Researcher: The target is an AraC effector-binding domain-containing protein from Paenibacillus: MSELGVKDNTCRVVKRGFSAVGTRHEAKYSEYPTVIPQSFDSLISRMEEIQNRTGEKLALYEPGNYAPDNLGTYYTTAQVTEIGSIPQGMVSQTTPVCTYAVYTHKGEIWKIGDAYGSLNRWIDENGYKHSKGWVVELMDERFNPTSPESELEIYTPIEEK

The starting antibody Fv, with heavy (HC) and light (LC) chains each numbered sequentially, is: VH: EVQLVQSGAEVKKPGASVKVSCKASGYTLTSYSMHWVRQAPGQGLEWIGYIYPSSGETTYRRKFQGRVTMTADTSTSTVYMELSSLRSEDTAVYYCARFSKNFPAFAYWGQGTLVTVSS VL: DVQVTQSPSSLSASVGDRVTITCRSSQSFYYGPWGSFFSWYLHKPGKAPQLLIYEATRRASGVPDRFSGSGSGTDFTLTISSLQPEDFATYYCQQMAGSTVTFGQGTKVEIK

In silico complex, binder last:
């Protein structure tokens, strides 16, 4: 996977896993614009407690029915190279290696629905099938939720062809 | 304190253009998109589009593409909306509006600018 | 284009009545964990619109608790539990869908 700020095609395929330490949350999907930033603010205030950080933050989403009133489970985390000691009140997550379709969203966070739509269309148009698994959003220093220059990567699990 | 202050009322003839300004204060203009919404007499609210002042990128509702141009002047913290080839049905109050920080809901509105198109 | 159908277009009610206004979106964004973005506004002649409800259910600052919102799938509801004289206004729902903002057609609430 390229770690560079160089923009490729808007969609690509990557095979990987994620290792993360952070906090687990439940909320209605309609509330995510309020609660996720609050969860990350809390994580950021405790970031120095987490060992082996890569510098990226991850939002990890358990599989679910995304209707607005349904409860979802998400994790706000720091990506780590390996799981060390787990700070009080935090959890670790190590996702299995799987195949993801990846889309780089550029722009304000409230446009992220377009990004998911574009990624799903690309998956269908290229003959891939969705698989059950966690959706992951990866953020680094380029991420700024209100900036048109903001970047984040969406990882949607797919079956290999 | 976020404030959006718009230019004054305009009277225009059919076929002319109008340029409405929206001066922002209390935040950094380039940190947020700026939206425009109008309401014609007896009609509902109608979203026109938005501009990102930092890049100048715009998105317009299809109905207005080809007739609307939005621009920003970051040195004066001001966004402009120009509507061309005016018709009587363009008579409306035009608002600039900004989303809240974390949700696409218009928490901040300008006072509105009445544009009247008549012979 | 996303369409948002608001009903009723108008209603008359007495002070103290419970009022319910509904909106239905022609599209839903269930493609990922982010749901549809839905808000409600109050608009009086000569004033800028006022945000009442955001995130489908949360009251904006200073909004009385007689206003509540709910949502399910593509169906969203604003309820005024006990109508007051100052609630005479036109109400609009708003959805952010794709790259566009769409308002409902409006509901004019008149006090008998």
């Amino acid at each position: 996977m390229s770690e560079l700020g160089v923009k490729d095609n808007t969609c690509r395929v990557v095979k990987r896993g994620f290792s993360a330490v952070g906090t687990r949350h439940e909320a209605k999907y309609s509330e995510y614009p309020t609660v996720i930033p609050q969860s990350f603010d809390s994580l950021i205030s405790r970031m120095e407690e987490i060992q082996n950080r890569t510098g990226e933050k991850l939002a990890l989403y358990e599989p679910g029915n995304y209707a607005p009133d349904n409860l979802g489970t998400y994790y706000t985390t720091a990506q780590v190279t390996e799981i060390g000691s787990i700070p009080q009140g935090m959890v670790s997550q190590t996702t299995p290696v799987c195949t993801y379709a990846v889309y780089t969203h550029k722009g304000e966070i409230w446009k992220i629905g377009d990004a998911y739509g574009s990624l799903n269309r690309w998956i269908d148009e290229n003959g891939y099938k969705h698989s059950k698994g966690w959706v992951v959003e990866l953020m680094d220093e380029r991420f700024n939720p209100t900036s048109p220059e903001s970047e984040l990567e969406i990882y949607t699990p797919i079956e290999e062809k | 304190e976020v404030q959006l202050v718009q230019s004054g009322a305009e009277v225009k003839k059919p076929g002319a253009s109008v340029k409405v300004s929206c001066k922002a204060s209390g935040y950094t203009l380039t940190s947020y998109s700026m939206h425009w919404v109008r309401q014609a007499p007896g009609q509902g609210l109608e979203w026109i589009g938005y501009i990102y002042p930092s890049s100048g990128e715009t998105t317009y509702r299809r109905k207005f593409q080809g007739r609307v141009t939005m621009t920003a002047d970051t040195s004066t913290s001001t966004v402009y909306m120009e509507l061309s080839s005016l018709r009587s049905e363009d008579t409306a109050v035009y608002y600039c509006a900004r989303f809240s920080k974390n949700f696409p809901a218009f928490a901040y509105w300008g006072q509105g600018t009445l544009v009247t198109v008549s012979s | 284009d996303v369409q948002v159908t608001q009903s009723p277009s108008s209603l008359s009610a007495s002070v103290g009545d419970r009022v319910t206004i509904t909106c239905r979106s022609s599209q839903s964004f269930y493609y990922g964990p982010w749901g549809s973005f839905f808000s409600w506004y109050l608009h009086k002649p000569g004033k800028a619109p006022q945000l009442l409800i955001y995130e489908a259910t949360r009251r904006a600052s200073g909004v009385p608790d007689r206003f509540s919102g709910s949502g399910s799938g593509t169906d969203f509801t604003l309820t005024i539990s006990s109508l007051q004289p100052e609630d005479f206004a036109t109400y609009y729902c708003q959805q952010m869908a794709g790259s566009t903002v769409t308002f409902g057609q409006g509901t004019k609430v008149e006090i008998k």

Modeller: Every structure and outcome here is a computed prediction, with no binding measurements behind it.

Researcher: HC Y32 rests against target T146. What does HC Y32L do?

Modeller: Predicted affinity falls sharply, and the mutant has no reliable pose. Leucine may be a poor replacement for the flat ring. The starting design remains the template, which each mutant is built on and compared with.

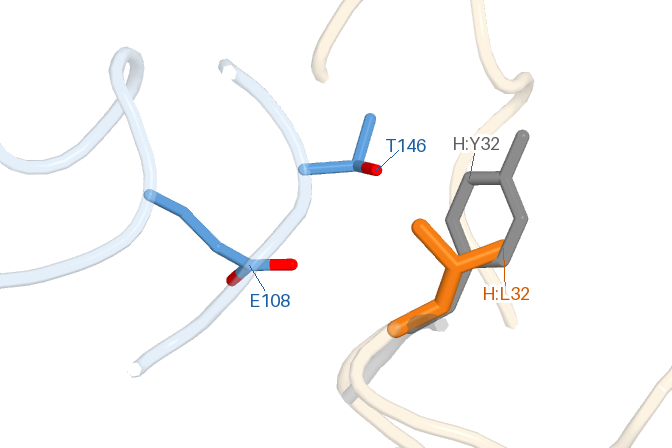
HC Y32L overlaid on the template's pose near target E108 and T146, with the old side chain gray, the new one orange and target residues blue. In every panel, a dashed line is a polar contact in that particular model; the description keeps to bonds found in a majority of the models.

Researcher: And HC N102V, where the asparagine has no steady contact?

Modeller: It scores below the template. Its placement is uncertain, and the contacts don't explain the loss.

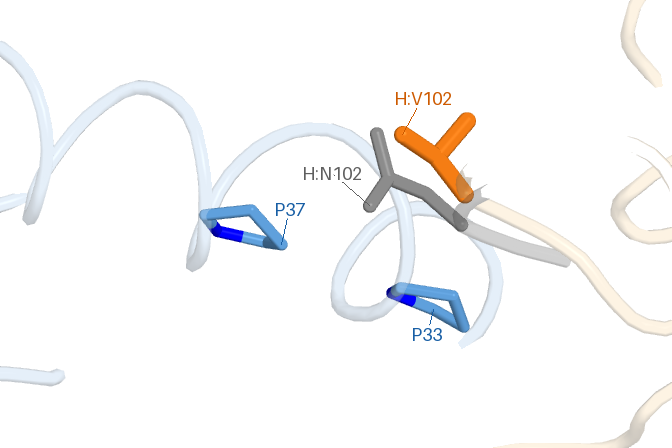
HC N102V with target P33 and P37.

Researcher: LC W34 touches target P33, I36, I109, I112 and Y116 and hydrogen-bonds to E137. What about LC W34R?

Modeller: Predicted affinity rises. Arginine still lies against target I36 and I109 and forms a salt bridge with E137. Pairing that charge probably outweighs the lost ring packing. This becomes the template.

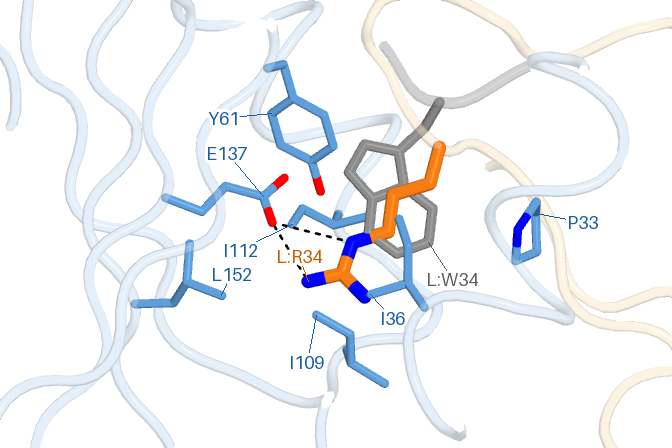
LC W34R with target I36, I109, I112 and E137.

Researcher: How about HC N102L with LC E55W? The asparagine now grazes target P145 and T146, and the glutamate lies against P37.

Modeller: The pair is predicted to bind far worse, and no dependable pose emerges. Tryptophan may crowd target P37, though either substitution could be responsible.

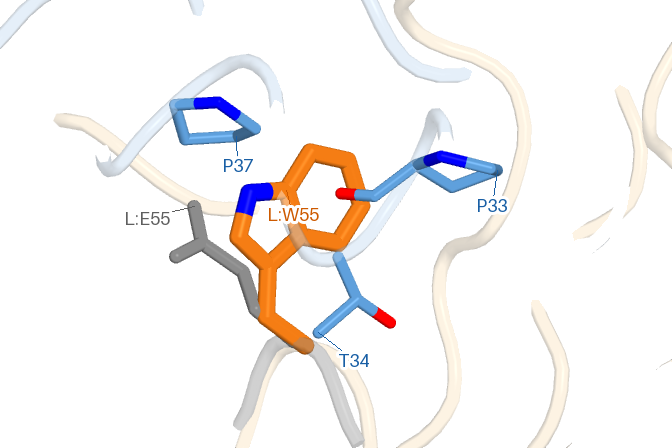
LC E55W overlaid on the template's pose near target P33, T34 and P37.

Researcher: HC F99 contacts target E108, W110 and T146, while LC F37 contacts target I109 and W110. What happens with HC F99Y and LC F37L?

Modeller: Predicted affinity is much lower, and the binding mode is unclear. Both rings border target W110, so adding a hydroxyl to one or replacing the other may spoil that packing.

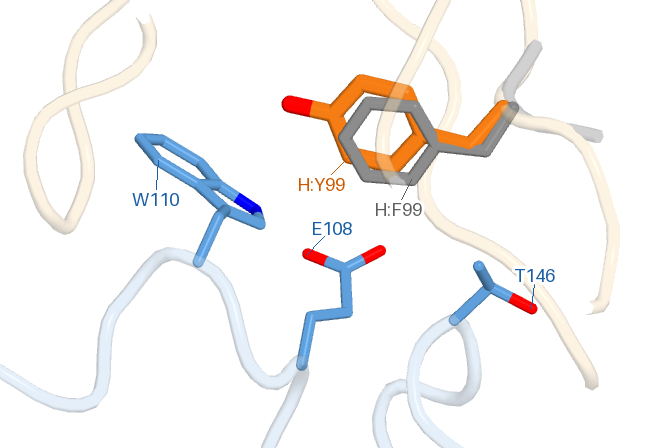
HC F99Y overlaid on the template's pose near target E108, W110 and T146.

Researcher: What of LC Y30E with LC P33Q? The tyrosine touches target P68, and the proline sits among target Y32, Y61, Y66, Y116 and V135.

Modeller: Together they are expected to enhance affinity, and both carry forward. LC E30 only brushes target Y66, LC Q33 keeps target Y32 and Y61, and LC F29 gains target S30. With less packing at the substituted sites, the contacts don't readily explain the gain.

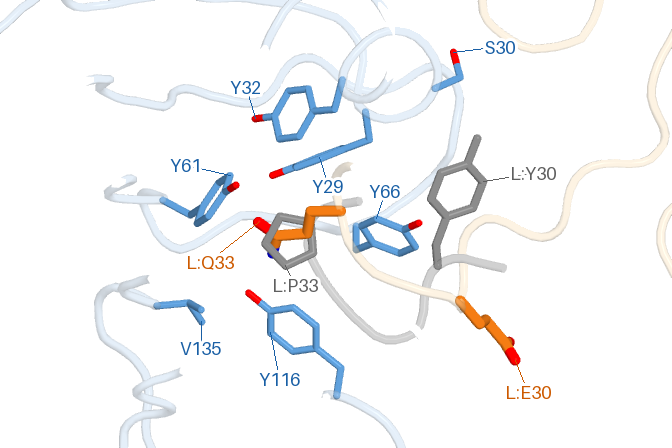
LC P33Q and Y30E with target S30, Y32, Y61 and Y66.

Researcher: HC Y50 lies against target W110 and K111 and hydrogen-bonds to the lysine. How does HC Y50R fare?

Modeller: It scores far below the template and cannot be placed reliably. Arginine removes the ring and would put a positive charge beside target K111, both plausible penalties.

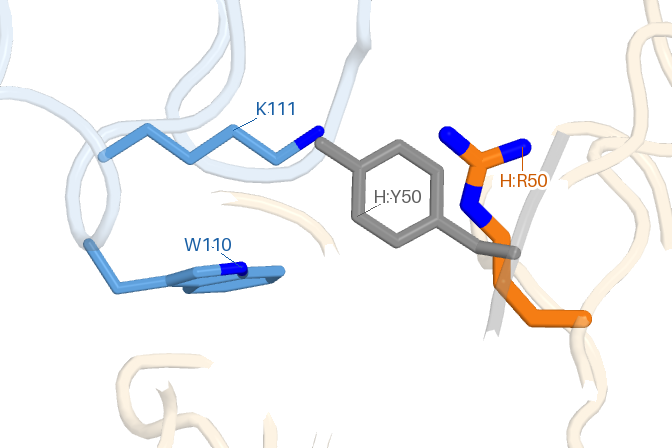
HC Y50R with target W110 and K111.

Researcher: And HC S54N with LC G32T? The serine contacts target E149, and the glycine skims I112, G113 and Y116.

Modeller: Predicted affinity is about the same, so the template stays. HC N54 hydrogen-bonds to target E149 and LC T32 meets target Y116, while HC Y52 trades target E108 for E149. Gains and losses may cancel.

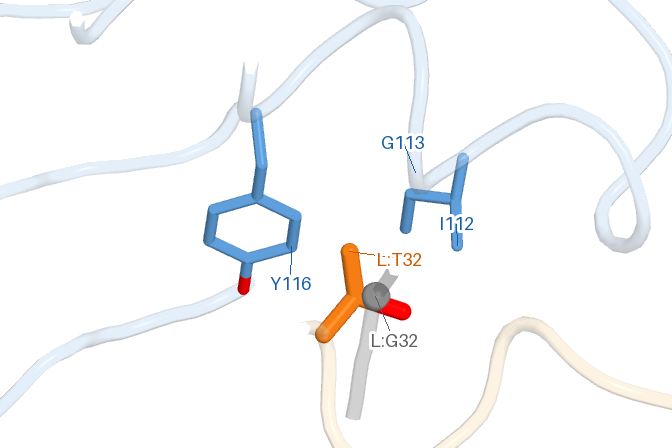
LC G32T with target I112, G113 and Y116.

Researcher: LC Q33 touches target Y32 and Y61, and LC R34 pairs with target E137. What do LC Q33M and R34Y give?

Modeller: A large fall in predicted affinity. Methionine reaches more of the target's tyrosines, but LC Y34 offers target E137 only a hydrogen bond. The pose shifts, and HC Y50 and F99 lose packing. Losing the salt bridge is a likely cause, though it isn't isolated here.

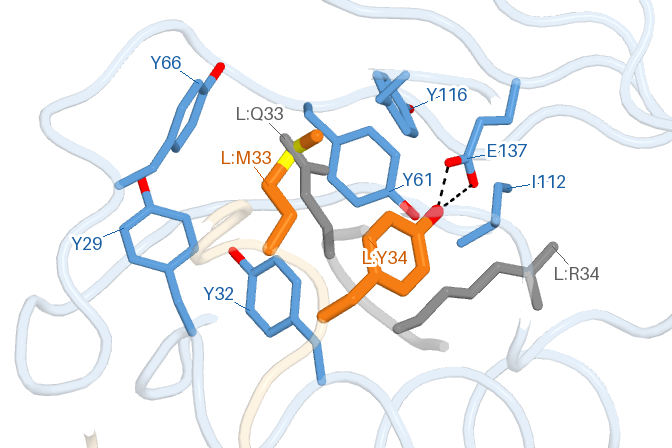
LC R34Y and Q33M with target Y32, Y61, Y116 and E137.

Researcher: What about LC E30D with LC R34W? The glutamate grazes target Y66, and the arginine contacts I36, I109 and E137.

Modeller: This mutant is predicted to bind much worse. Its pose is unresolved, but the result fits the earlier advantage of arginine over tryptophan beside target E137.

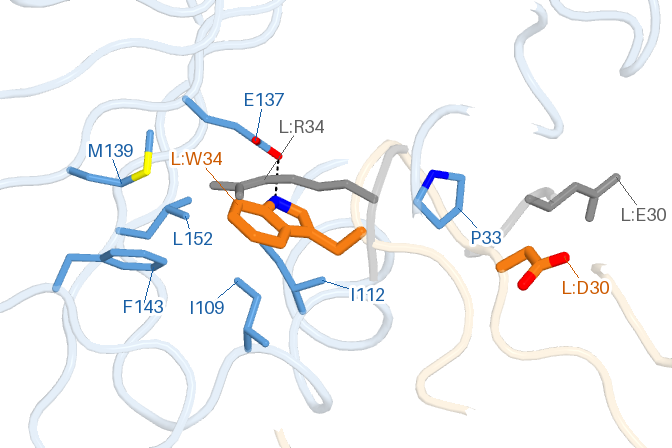
LC R34W and E30D with target I109, I112 and E137.

Researcher: LC S36 touches target P33, LC F37 covers target I109 and W110, and LC R58 forms a salt bridge with target D41. How do LC S36M, F37E and R58Y do?

Modeller: They are expected to reduce affinity greatly, and no clear pose results. Putting a charge against nonpolar side chains and removing a salt bridge could each contribute.

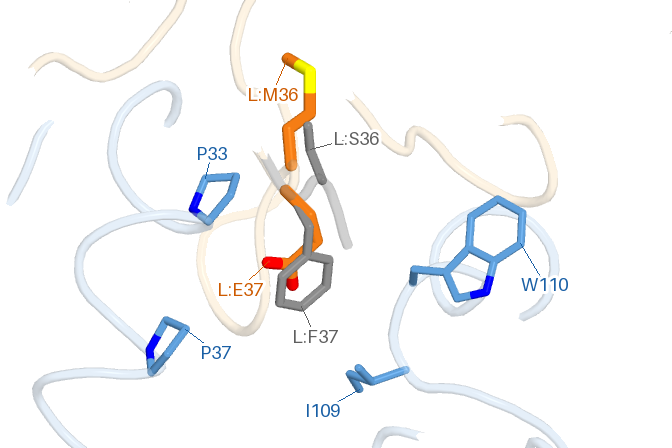
LC F37E and S36M overlaid on the template's pose near target P33, P37, I109 and W110.

Researcher: And LC M96A with LC T100V? The methionine rests on target W110, which the threonine just reaches.

Modeller: Predicted affinity is lower. Both contacts persist and LC S99 gains target K111, but HC F99 loses target T146. Alanine may fill the space beside the tryptophan less well.

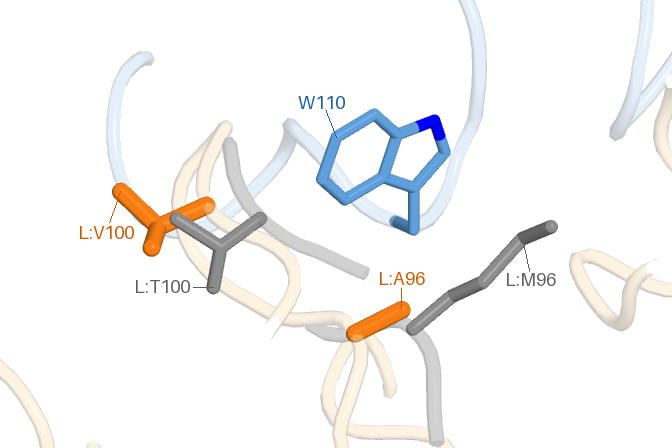
LC M96A and T100V with target W110.

Researcher: HC F103 brushes target T146, and LC S99 hydrogen-bonds to target D114. What follows from HC F103L and LC S99W?

Modeller: Predicted affinity falls steeply, with no trustworthy pose. Tryptophan may be too bulky for the serine's polar site, although the HC substitution could also matter.

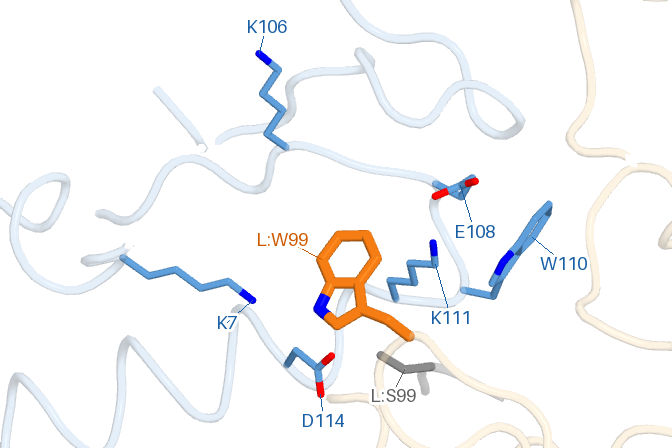
LC S99W with target W110, K111 and D114.

Researcher: How about HC S31T, HC S33G and LC R58T? In that order, the old residues skim target T146 to P148, hydrogen-bond to E108 and pair with D41.

Modeller: The mutant scores far below the template. Its contacts are uncertain, but removing the partners of target E108 and D41 is a plausible cause.

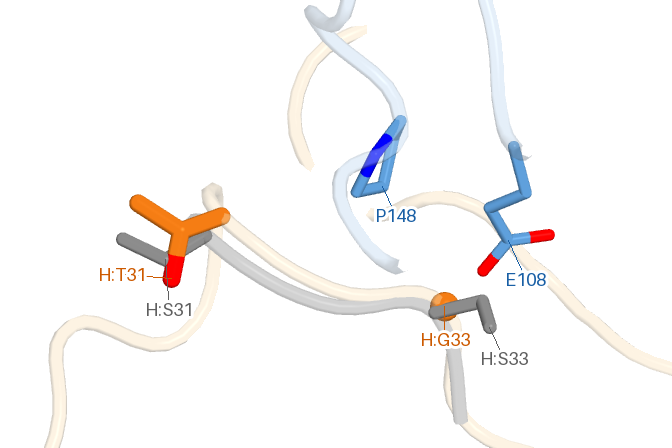
HC S31T and S33G overlaid on the template's pose near target E108 and P148.

Researcher: HC F99 lies against target E108, W110 and T146, and LC A97 grazes target W110. What about HC F99P with LC A97S?

Modeller: That pair is predicted to bind better and joins the template. Proline keeps only target T146, and serine still grazes target W110. HC Y52 gains a hydrogen bond to the backbone of target E108, and LC F29 meets target A67. Proline may favorably constrain its loop, but neither substitution is isolated.

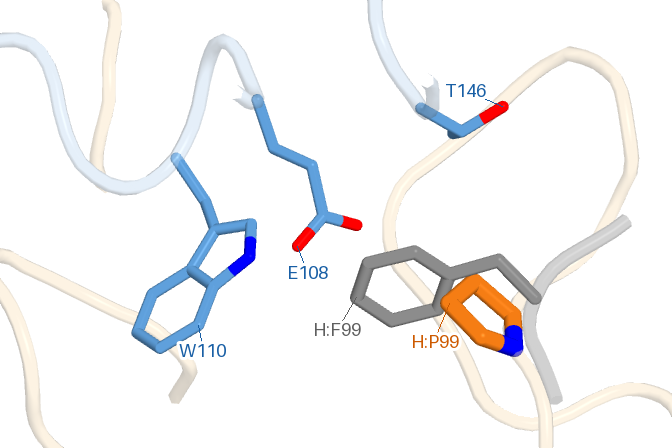
HC F99P with target E108, W110 and T146.

Researcher: And HC S31W with LC R34F? The serine skims target T146 to P148, and the arginine contacts I36, I109 and E137.

Modeller: Predicted affinity is far lower. HC W31 stays peripheral, while LC F34 sits among target I109, I112, E137, F143 and L152. LC Q33 now hydrogen-bonds to target E137, but HC Y52 and S54 lose hydrogen bonds. Extra packing again seems unable to replace the salt bridge.

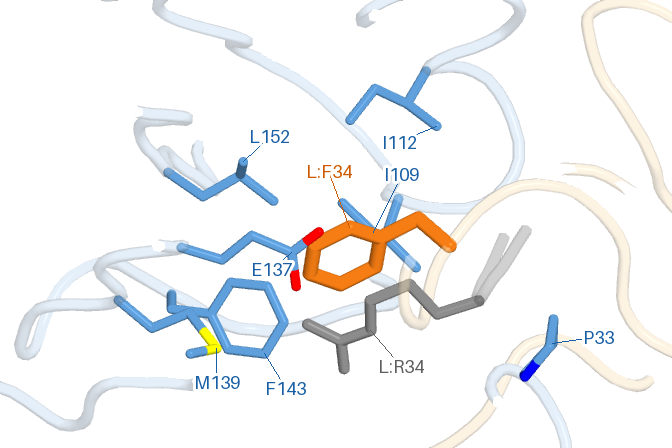
LC R34F with target I109, I112, E137, F143 and L152.

Researcher: HC N102 brushes target P145 and T146, LC Y31 contacts target Y66 and Y116, and LC Q33 now lightly touches target Y29, Y32, P33 and Y66. What do HC N102T, LC Y31E and LC Q33F do?

Modeller: Predicted affinity is higher, and all three are kept. LC F33 nestles among target Y29, Y32, Y61, Y66, Y116 and V135, LC E31 hydrogen-bonds to target N120, and HC T102 keeps its light contacts. HC Y32 and P104 gain target T146, while LC F29 and R34 lose some packing. Filling the aromatic pocket plausibly helps, though the effects cannot be separated.

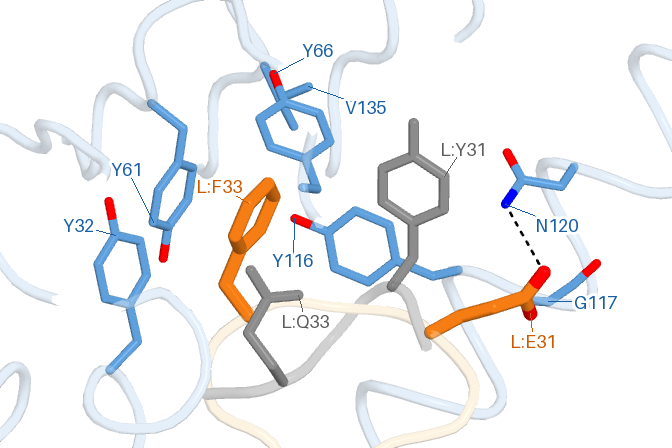
LC Q33F and Y31E with target Y32, Y61, Y66, Y116, N120 and V135.

Researcher: Which design is best overall?

Modeller: That mutant, which is predicted to bind far better than the start and has a confidently modelled interface. It carries HC F99P and N102T, plus LC Y30E, Y31E, P33F, W34R and A97S: VH: EVQLVQSGAEVKKPGASVKVSCKASGYTLTSYSMHWVRQAPGQGLEWIGYIYPSSGETTYRRKFQGRVTMTADTSTSTVYMELSSLRSEDTAVYYCARPSKTFPAFAYWGQGTLVTVSS VL: DVQVTQSPSSLSASVGDRVTITCRSSQSFEEGFRGSFFSWYLHKPGKAPQLLIYEATRRASGVPDRFSGSGSGTDFTLTISSLQPEDFATYYCQQMSGSTVTFGQGTKVEIK

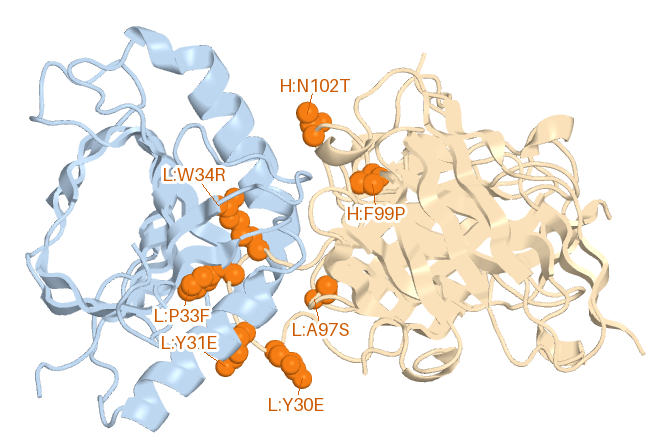
The final complex, with the target pale blue, the binder pale orange and side chains that differ from the start as orange spheres.

Researcher: What does this target want from a binder?

Modeller: The predictions favor arginine at LC 34 to pair with target E137, the only gain traced to a single substitution. Beside it, the best design places phenylalanine at LC 33 in the target's tyrosine pocket and glutamate at LC 31 by target N120.

Around target W110, they favor keeping aromatic or nonpolar side chains at HC Y50, LC F37 and LC M96, while HC 99 can trade its ring for proline. They also favor HC Y32 against target T146, and the polar partners HC S33, LC S99 and LC R58 for target E108, D114 and D41, respectively. Much of that evidence comes from combined substitutions.

The predictions argue against aromatics at LC 34, arginine at HC 50, leucine at HC 32 and valine at HC 102. More tentatively, they disfavor a negative charge at LC 37 and bulky side chains at LC 55 or LC 99.